The target is a C2 domain-containing protein from a flowering plant (Mesangiospermae). Its binding site spreads across several β-strands and adjoining loops, where hydrophobic side chains lie among polar ones.

Target sequence: MPQGTLQVLLISAKGLENTDCIKGMDPYVVLICRSQEQRSSVASGQGSEPKWNENFIFTITEGVTELILKIMDKDPIAHDFVGEATVPLKPLFLGGNIPPTAYRVVKEEKYKGEIKVALTFTPAQGGRSR

The binder is a 63-residue miniprotein with two helices.

Starting sequence: QYYDSDDVEEIMEAIREQYPQIERQLKAQGDSDHETRRIVRSMQEKQLRLLAYAREQAARHHQ

Co-folded model of the target and the binder:
């Protein structure tokens, strides 16, 4: 029963597009791994080419197959959904690490840019028996 | 897919202070000190290798 710690390095995005926003974007990312959610800092004033360089840790205790990256644009009135990227995790569990890789950001089947992450996985030793 | 060498150094500088926070998070989740240290060291080593590889590839491709 493989279990362990997933580390996600959220690096940057580029080519982000939010057609519903008159101002430049203030992007942040909601990282979703099954039932676990974490949120990045807001890349204030960085528009379509935000940089985060932030690490996120997820505990893997079930058959998790993908990491979802939801890109949001912070707005004083309402936060806008920019798009979503899906990172398959099976290659990570079979082959170890995923180097810095860009994934397509999609909204309503339209390309909205790309988001770059790197992933590592550290298997648990001996499991948790307590 | 490939990084500029300046981008890799910027990433390394930005994440340097994050490892103590990760260590605290793991300890708060109930992991032992030994297991926490093992995970953090493994994560640091792998992350450094991935970034070094990305820098090497960027230099090779001069993109």
């Amino acid at each position: 029963m493989p279990q362990g710690t997933l580390q996600v390095l959220l690096i940057s995005a580029k080519g982000l597009e939010n057609t519903d926003c008159i101002k430049g974007m203030d992007p942040y990312v909601v990282l979703i791994c099954r039932s676990q959610e974490q949120r990045s800092s807001v890349a204030s004033g960085q528009g379509s080419e935000p940089k985060w360089n932030e690490n996120f840790i997820f505990t893997i205790t079930e058959g998790v197959t993908e990491l979802i990256l939801k890109i949001m644009d912070k707005d004083p009135i309402a936060h806008d959904f920019v798009g979503e990227a899906t990172v398959p995790l099976k290659p990570l569990f079979l082959g170890g690490n995923i180097p810095p890789t860009a994934y397509r950001v999609v909204k309503e089947e339209k390309y909205k840019g790309e988001i770059k992450v790197a992933l590592t996985f550290t298997p648990a030793q001996g499991g948790r028996s307590r | 897919q490939y990084y500029d060498s300046d981008d890799v150094e910027e990433i390394m500088e930005a994440i340097r202070e994050q490892y103590p926070q990760i260590e605290r998070q793991l300890k708060a989740q109930g992991d032992s000190d030994h297991e926490t240290r093992r995970i953090v060291r493994s994560m640091q080593e792998k992350q450094l290798r991935l970034l070094a590889y990305a820098r090497e590839q960027a230099a090779r491709h001069h993109q």

All structures and binding effects described here come from computation, and none is measured. Each candidate is made from, and compared with, the best design so far, called the parent sequence.

## Candidate 1

Consider E10S, Q29S and M43Q. Do they raise, lower or preserve binding? They lower predicted binding sharply.

In the parent sequence, binder Glu10 forms a salt bridge with target Lys51, binder Met43 rests against target Gln7 and Ile57, and binder Gln29 grazes target Thr59. The candidate cannot be placed reliably on the target. Removing a charge pair and putting an amide beside a hydrophobic residue could both contribute.

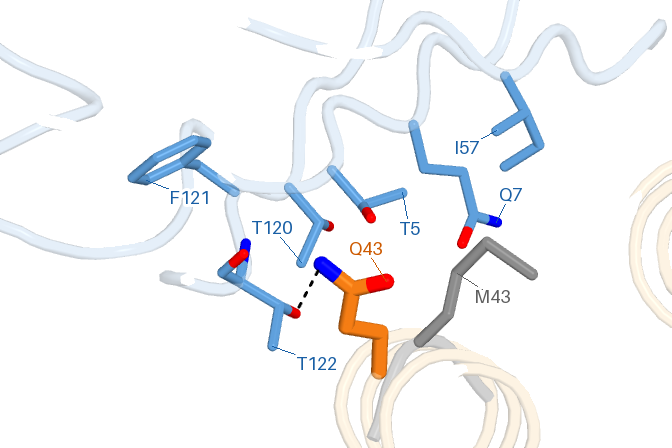
M43Q, with the old side chain in gray, the new one in orange, and target residues including Gln7 and Ile57 in blue. Here and below, any dashes link polar atoms that lie close in one sampled model; the discussion ignores those that don't recur across predictions.

## Candidate 2

Would Q18K with I22M disrupt binding? Yes, the predicted disruption is severe.

On helix 1, binder Gln18 hydrogen-bonds to the backbone of target Asn53 and Asn55 and to the Asn55 side chain. Binder Ile22 lies against target Asn55 and Ile57. No dependable complex emerges after the substitutions. Glutamine both donates and accepts hydrogen bonds, whereas lysine only donates, so the network probably suffers. Flexible methionine may add to the cost.

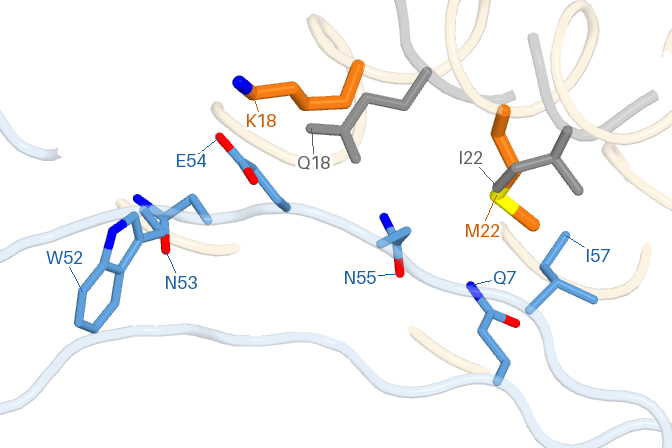
Q18K and I22M beside target Asn53, Glu54, Asn55 and Ile57.

## Candidate 3

Should D7E, L50I and H61R go into the affinity-maturation round? No; together they seem to undermine modelled binding badly.

Binder Leu50, on helix 2, sits against target loop residues Asn97 and Pro99. Binder Asp7 only brushes target Lys51, and binder His61 has no lasting contact. The substitutions look mild, yet the candidate's placement becomes uncertain, and the old contacts do not reveal why.

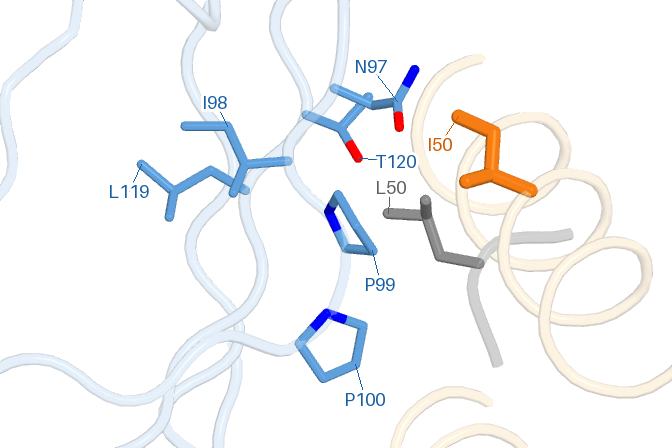
L50I near target Asn97, Pro99 and Pro100.

## Candidate 4

Might Y3Q and Q18T make this a weaker binder? Yes, it is predicted to be weaker.

Binder Tyr3, in the N-terminal loop, leans on target Ile11, Pro100 and Lys116, and glutamine lacks its broad aromatic surface. Threonine at binder position 18 is probably too short to reach the backbone of target Asn53 and Asn55. Either loss could matter, but there is no trustworthy new structure to check.

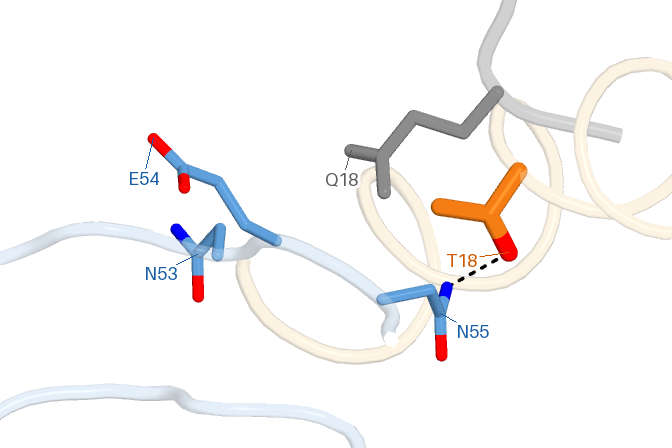
Q18T opposite target Asn53, Glu54 and Asn55.

## Candidate 5

Do R38Q and I39V improve complementarity at the interface? No, computed binding worsens greatly.

On helix 2, binder Arg38 hydrogen-bonds to target Gln125 and the backbone of Pro123, while binder Ile39 fits against target Thr5 and Thr122. The candidate finds no convincing position. Shortening both neighbours plausibly loosens this end of the helix from the target.

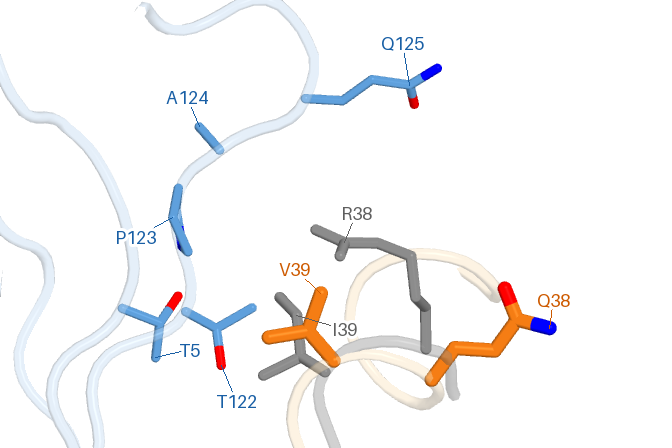
R38Q and I39V with target Thr5, Thr122, Pro123 and Gln125.

## Candidate 6

Consider I11L, Q25N and L50V. Is binding raised, lowered or preserved? It is predicted to fall a long way.

The binder's Ile11 nestles against the target's Leu9, Ile11 and Asn53, while binder Gln25 skims target Gln38 and Ile57. The substitutions reshape the first side chain, shorten the second and leave less bulk facing target Asn97 and Pro99. Poorer packing is a reasonable guess, though the new arrangement is unresolved.

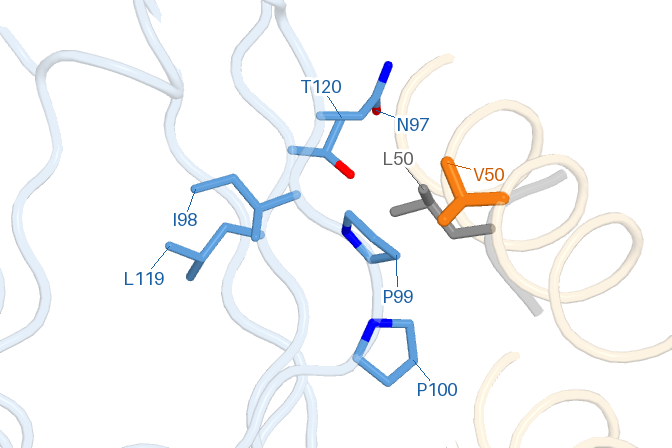
L50V facing target Asn97, Ile98 and Pro99.

## Candidate 7

Would I11V with L50I disrupt binding? No, the pair enhances predicted binding, and both substitutions enter the parent sequence.

Binder Val11 still touches target Asn53 but gives up target Leu9 and Ile11. Binder Ile50 meets target Asn97 and Pro99, as leucine does, so the contacts do not explain the gain. L50I also appears in candidate 3, with the opposite result: a group's outcome is no verdict on each member.

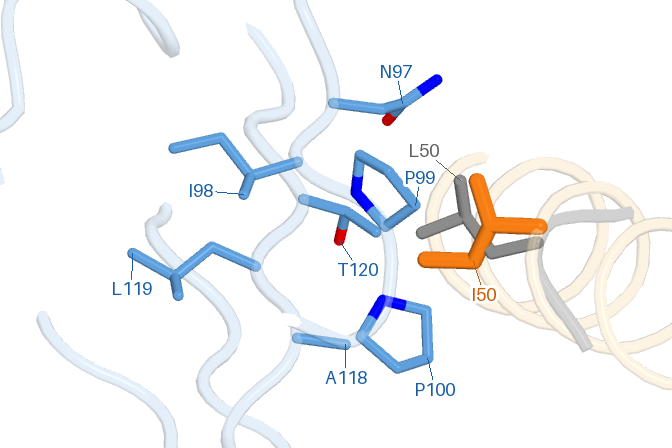
L50I alongside target Asn97, Pro99 and Thr120.

## Candidate 8

Should Q25N and K46L advance to affinity maturation? No; they are expected to undermine binding severely.

Binder Lys46 lies along target Asn97 and Thr120 and hydrogen-bonds to the backbone of target Phe121. In this parent sequence, binder Gln25 also bonds to the backbone of target Ile57. Leucine's side chain cannot hydrogen-bond and asparagine has less reach, which may be why no reliable complex is found.

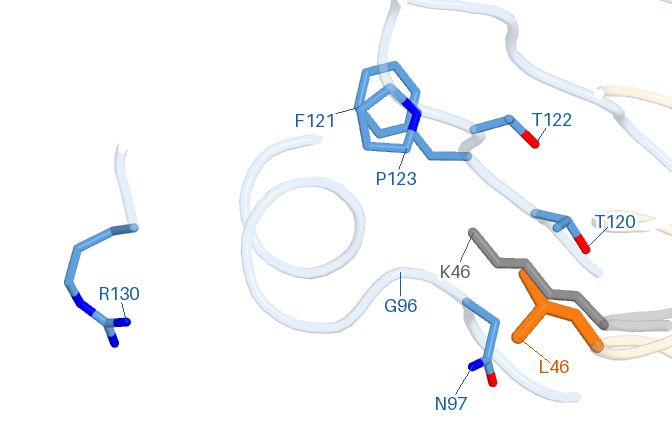
K46L among target Asn97, Thr120 and Phe121.

## Candidate 9

Can you tell whether Q25L, Q29S and Q47N make a weaker binder? Yes, a far weaker one in the prediction.

All three binder glutamines make hydrogen bonds: Gln25 to the backbone of target Ile57, Gln29 to target Thr59, and Gln47 to target Asn55. Their replacements are either nonpolar or shorter, so these bonds are probably hard to keep, although the candidate's own contacts remain uncertain.

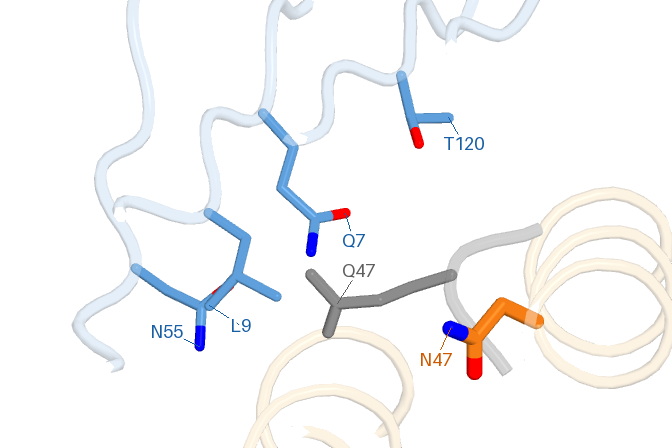
Q47N near target Gln7, Leu9 and Asn55.

## Candidate 10

Do V11I, D31Y and I50M give a better fit to the target? No, modelled binding becomes much worse.

V11I restores the starting residue beside target Asn53, and D31Y alters a binder loop position with no regular partner. I50M puts a longer, more flexible chain by target Asn97 and Pro99, where it may fit poorly. Without a credible bound structure, the cause stays open.

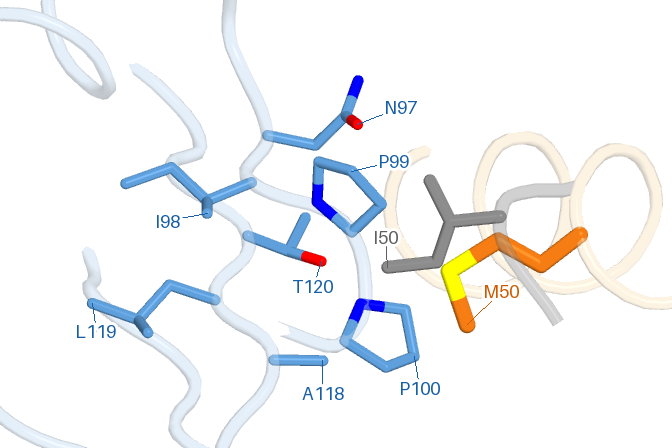
I50M beside target Asn97, Pro99 and Pro100.

## Candidate 11

Consider I15L with L26F. Does the pair raise, lower or preserve binding? It lowers computed binding steeply.

Both positions are on helix 1. Binder Ile15 presses on target Leu9, and binder Leu26 lightly touches target Thr5 and Ile57. The replacements are hydrophobic too, yet the candidate has no clear docking position. Shape may be the issue, since leucine branches differently and phenylalanine needs more room.

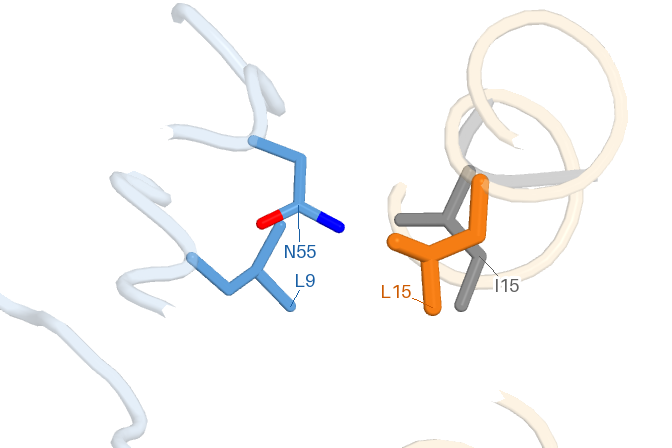
I15L with target Leu9 and Asn55.

## Candidate 12

Would Q1W, Y19T and K46L disrupt binding? Yes, predicted binding is heavily disrupted.

Binder Trp1 trades glutamine's hydrogen bond to target Thr101 for packing against target Ser12, Ala13, Lys14, Ala102 and Lys116. Binder Thr19 loses tyrosine's bond to target Gln7. Binder Leu46 touches target Leu9 in place of Asn97, Thr120 and the Phe121 backbone.

Elsewhere, binder Ser42 and Leu51 stop packing against target Thr122 and Leu9, respectively. Helix 2 appears to shift, and the tryptophan's new contacts evidently do not compensate.

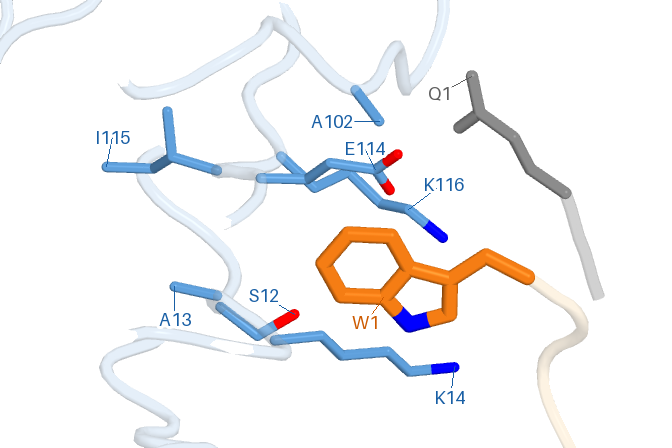
Q1W near target Ser12, Lys14, Ala102 and Lys116, with the old binder laid onto the new pose.

## Candidate 13

Do Q1Y and K46H belong in the affinity-maturation round? No; they seem to erode modelled binding drastically.

The substitutions replace the binder side chains that hydrogen-bond to target Thr101 and the Phe121 backbone, and the resulting complex is poorly defined. Histidine is shorter than lysine and usually neutral. Like leucine, it may lack the reach and charge suited to position 46, though neither is tested alone.

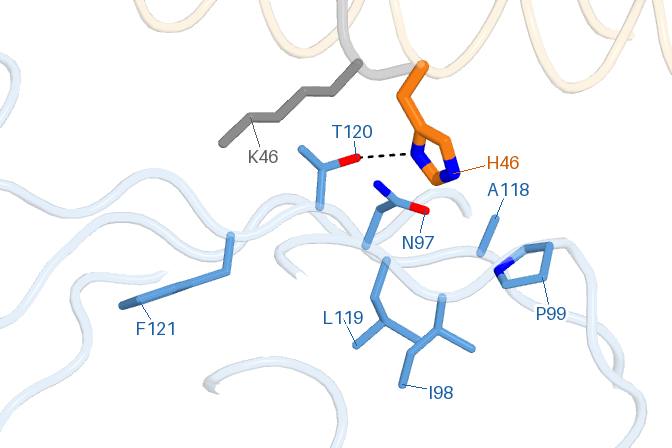
K46H near target Asn97, Thr120 and Phe121.

## Candidate 14

Might E9D, E13R and Q29R leave the binder weaker? It is in fact predicted to be stronger, and all three join the parent sequence.

Binder Arg29 keeps glutamine's hydrogen bond to target Thr59 and adds one to target Thr5. Its long chain and multiple donors suit bridging these threonines. Binder positions 9 and 13 make no steady contact before or after, but could affect helix stability or overall charge, so Arg29 cannot take sole credit.

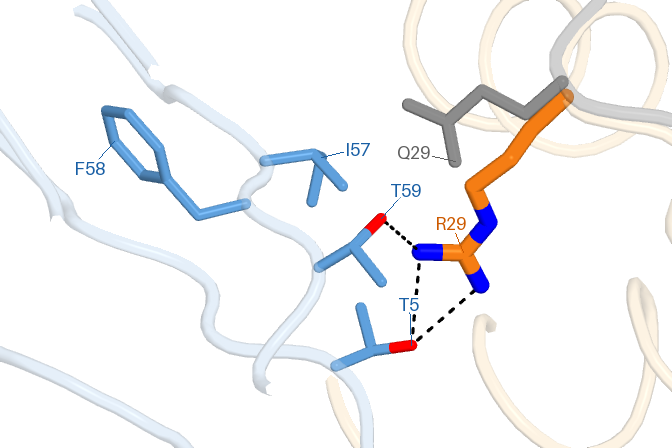
Q29R with target Thr5, Ile57 and Thr59.

## Candidate 15

Do A14I and S42D improve complementarity with the target? Yes, computed binding improves, and both are carried forward.

Binder Ala14 scarcely reaches target Asn53, whereas the larger Ile14 rests against it. Binder Asp42 retains serine's hydrogen bond and packing with target Thr122. Binder Leu26 and Met43 also gain packing against target Ile57 and Asn55, respectively. The pair may seat the helices more snugly, though their separate shares are unknown.

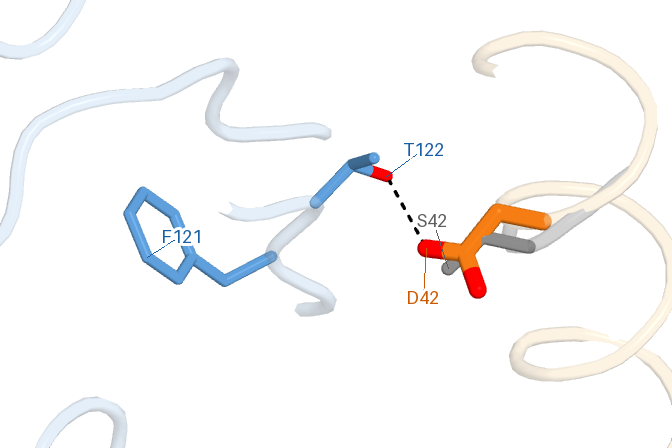
S42D next to target Phe121 and Thr122.

## Candidate 16

Consider Y2F, I15A and K27R. Does binding rise, fall or hold? It is predicted to fall sharply.

Binder positions 2 and 27 have no lasting target contact in either design, but Ala15 keeps only a trace of isoleucine's contact with target Leu9. Target Asn55 loses its backbone bond to binder Gln18, its bond to binder Gln47 and its packing with binder Met43. New contacts, including a salt bridge from binder Asp7 to target Lys116, apparently cannot offset this.

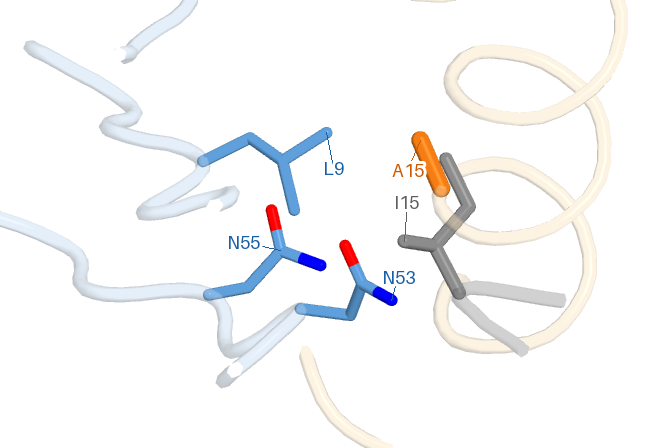
I15A opposite target Leu9, Asn53 and Asn55.

## Candidate 17

Would I15A with H61R disrupt binding? Yes, modelled binding suffers greatly.

Binder position 61 stays clear of the target, while Ala15 leaves target Leu9 and merely grazes target Asn55. Binder Met43 and Gln47 again lose their contacts with Asn55, and binder Leu26 no longer packs against target Ile57. Binder Asp7 and Val11 gain contacts with target Lys116 and Ile11, respectively. Similar losses with different accompanying substitutions suggest that the bulk of Ile15 supports the surrounding interface.

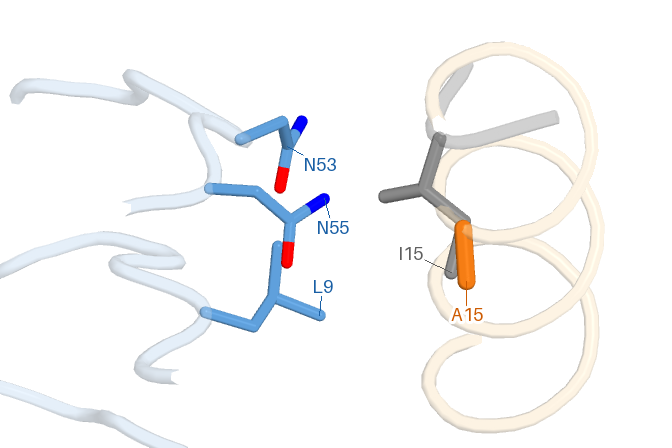
I15A with target Leu9, Asn53 and Asn55.

## Candidate 18

Should Y2F, D7E and E56D go forward to affinity maturation? No; they are expected to weaken binding greatly.

Binder Tyr2 and Glu56 lack steady target partners, and binder Asp7 only skims target Lys51. Each substitution is conservative, yet the candidate cannot be docked with confidence. The contacts offer no explanation. D7E is shared with candidate 3, which makes it suspect without establishing its role.

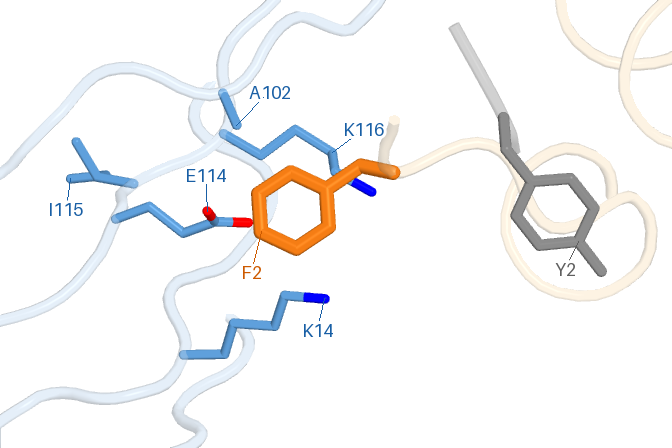
Y2F near target Lys14, Glu114 and Lys116, with the candidate laid onto the earlier design's pose.

## Candidate 19

Would you expect I22F, R29T and I50T to make a weaker binder? Yes, the prediction is a much weaker one.

Binder Ile22 and Ile50 cover target Ile57 and Pro99, respectively, and binder Arg29 bridges target Thr5 and Thr59. Phenylalanine may crowd the first site, while threonine offers less hydrophobic surface at position 50 and less reach at 29. These remain inferences, as the candidate's binding mode is unsettled.

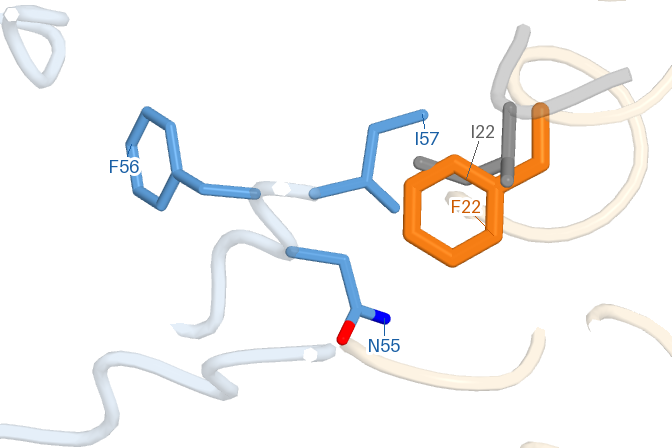
I22F beside target Asn55, Phe56 and Ile57, with the candidate overlaid on the earlier design's pose.

## The resulting design

Candidate 15 is the best overall, with a confidently modelled interface and far better predicted binding than the start. It carries E9D, I11V, E13R, A14I, Q29R, S42D and L50I.

Final sequence: QYYDSDDVDEVMRIIREQYPQIERQLKARGDSDHETRRIVRDMQEKQLRILAYAREQAARHHQ

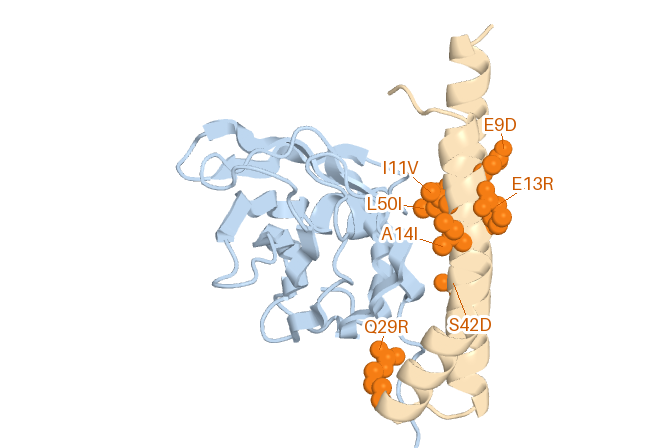
The whole final complex, with the target in pale blue, the binder in pale orange and side chains that differ from the start as orange spheres.

## What this target wants

The predictions favor aliphatic side chains of the right size and shape on both helices. Binder Ile15 and Leu51 cover target Leu9, binder Ile22 and Leu26 cover target Ile57, and binder Ile50 meets target Pro99. Binder Ile14, Ile39 and Met43 add packing against polar target residues, while the ring of binder Tyr3 rests on target Pro100.

They also favor long polar side chains that reach the target's backbone: binder Gln18 to Asn53 and Asn55, Arg38 to Pro123, and Lys46 to Phe121. Further hydrogen bonds link binder Arg29 to target Thr5 and Thr59, binder Asp42 to target Thr122, and binder Gln47 to target Asn55.

Because every candidate combines substitutions, advice on single positions is tentative. The predictions argue against shrinking binder Ile15, replacing Gln18 or Lys46, shortening the long hydrogen-bonding side chains, or placing phenylalanine at positions 22 or 26. They favor keeping the contacts around target Leu9, Asn55 and Ile57 intact over trading them for new ones at the rim.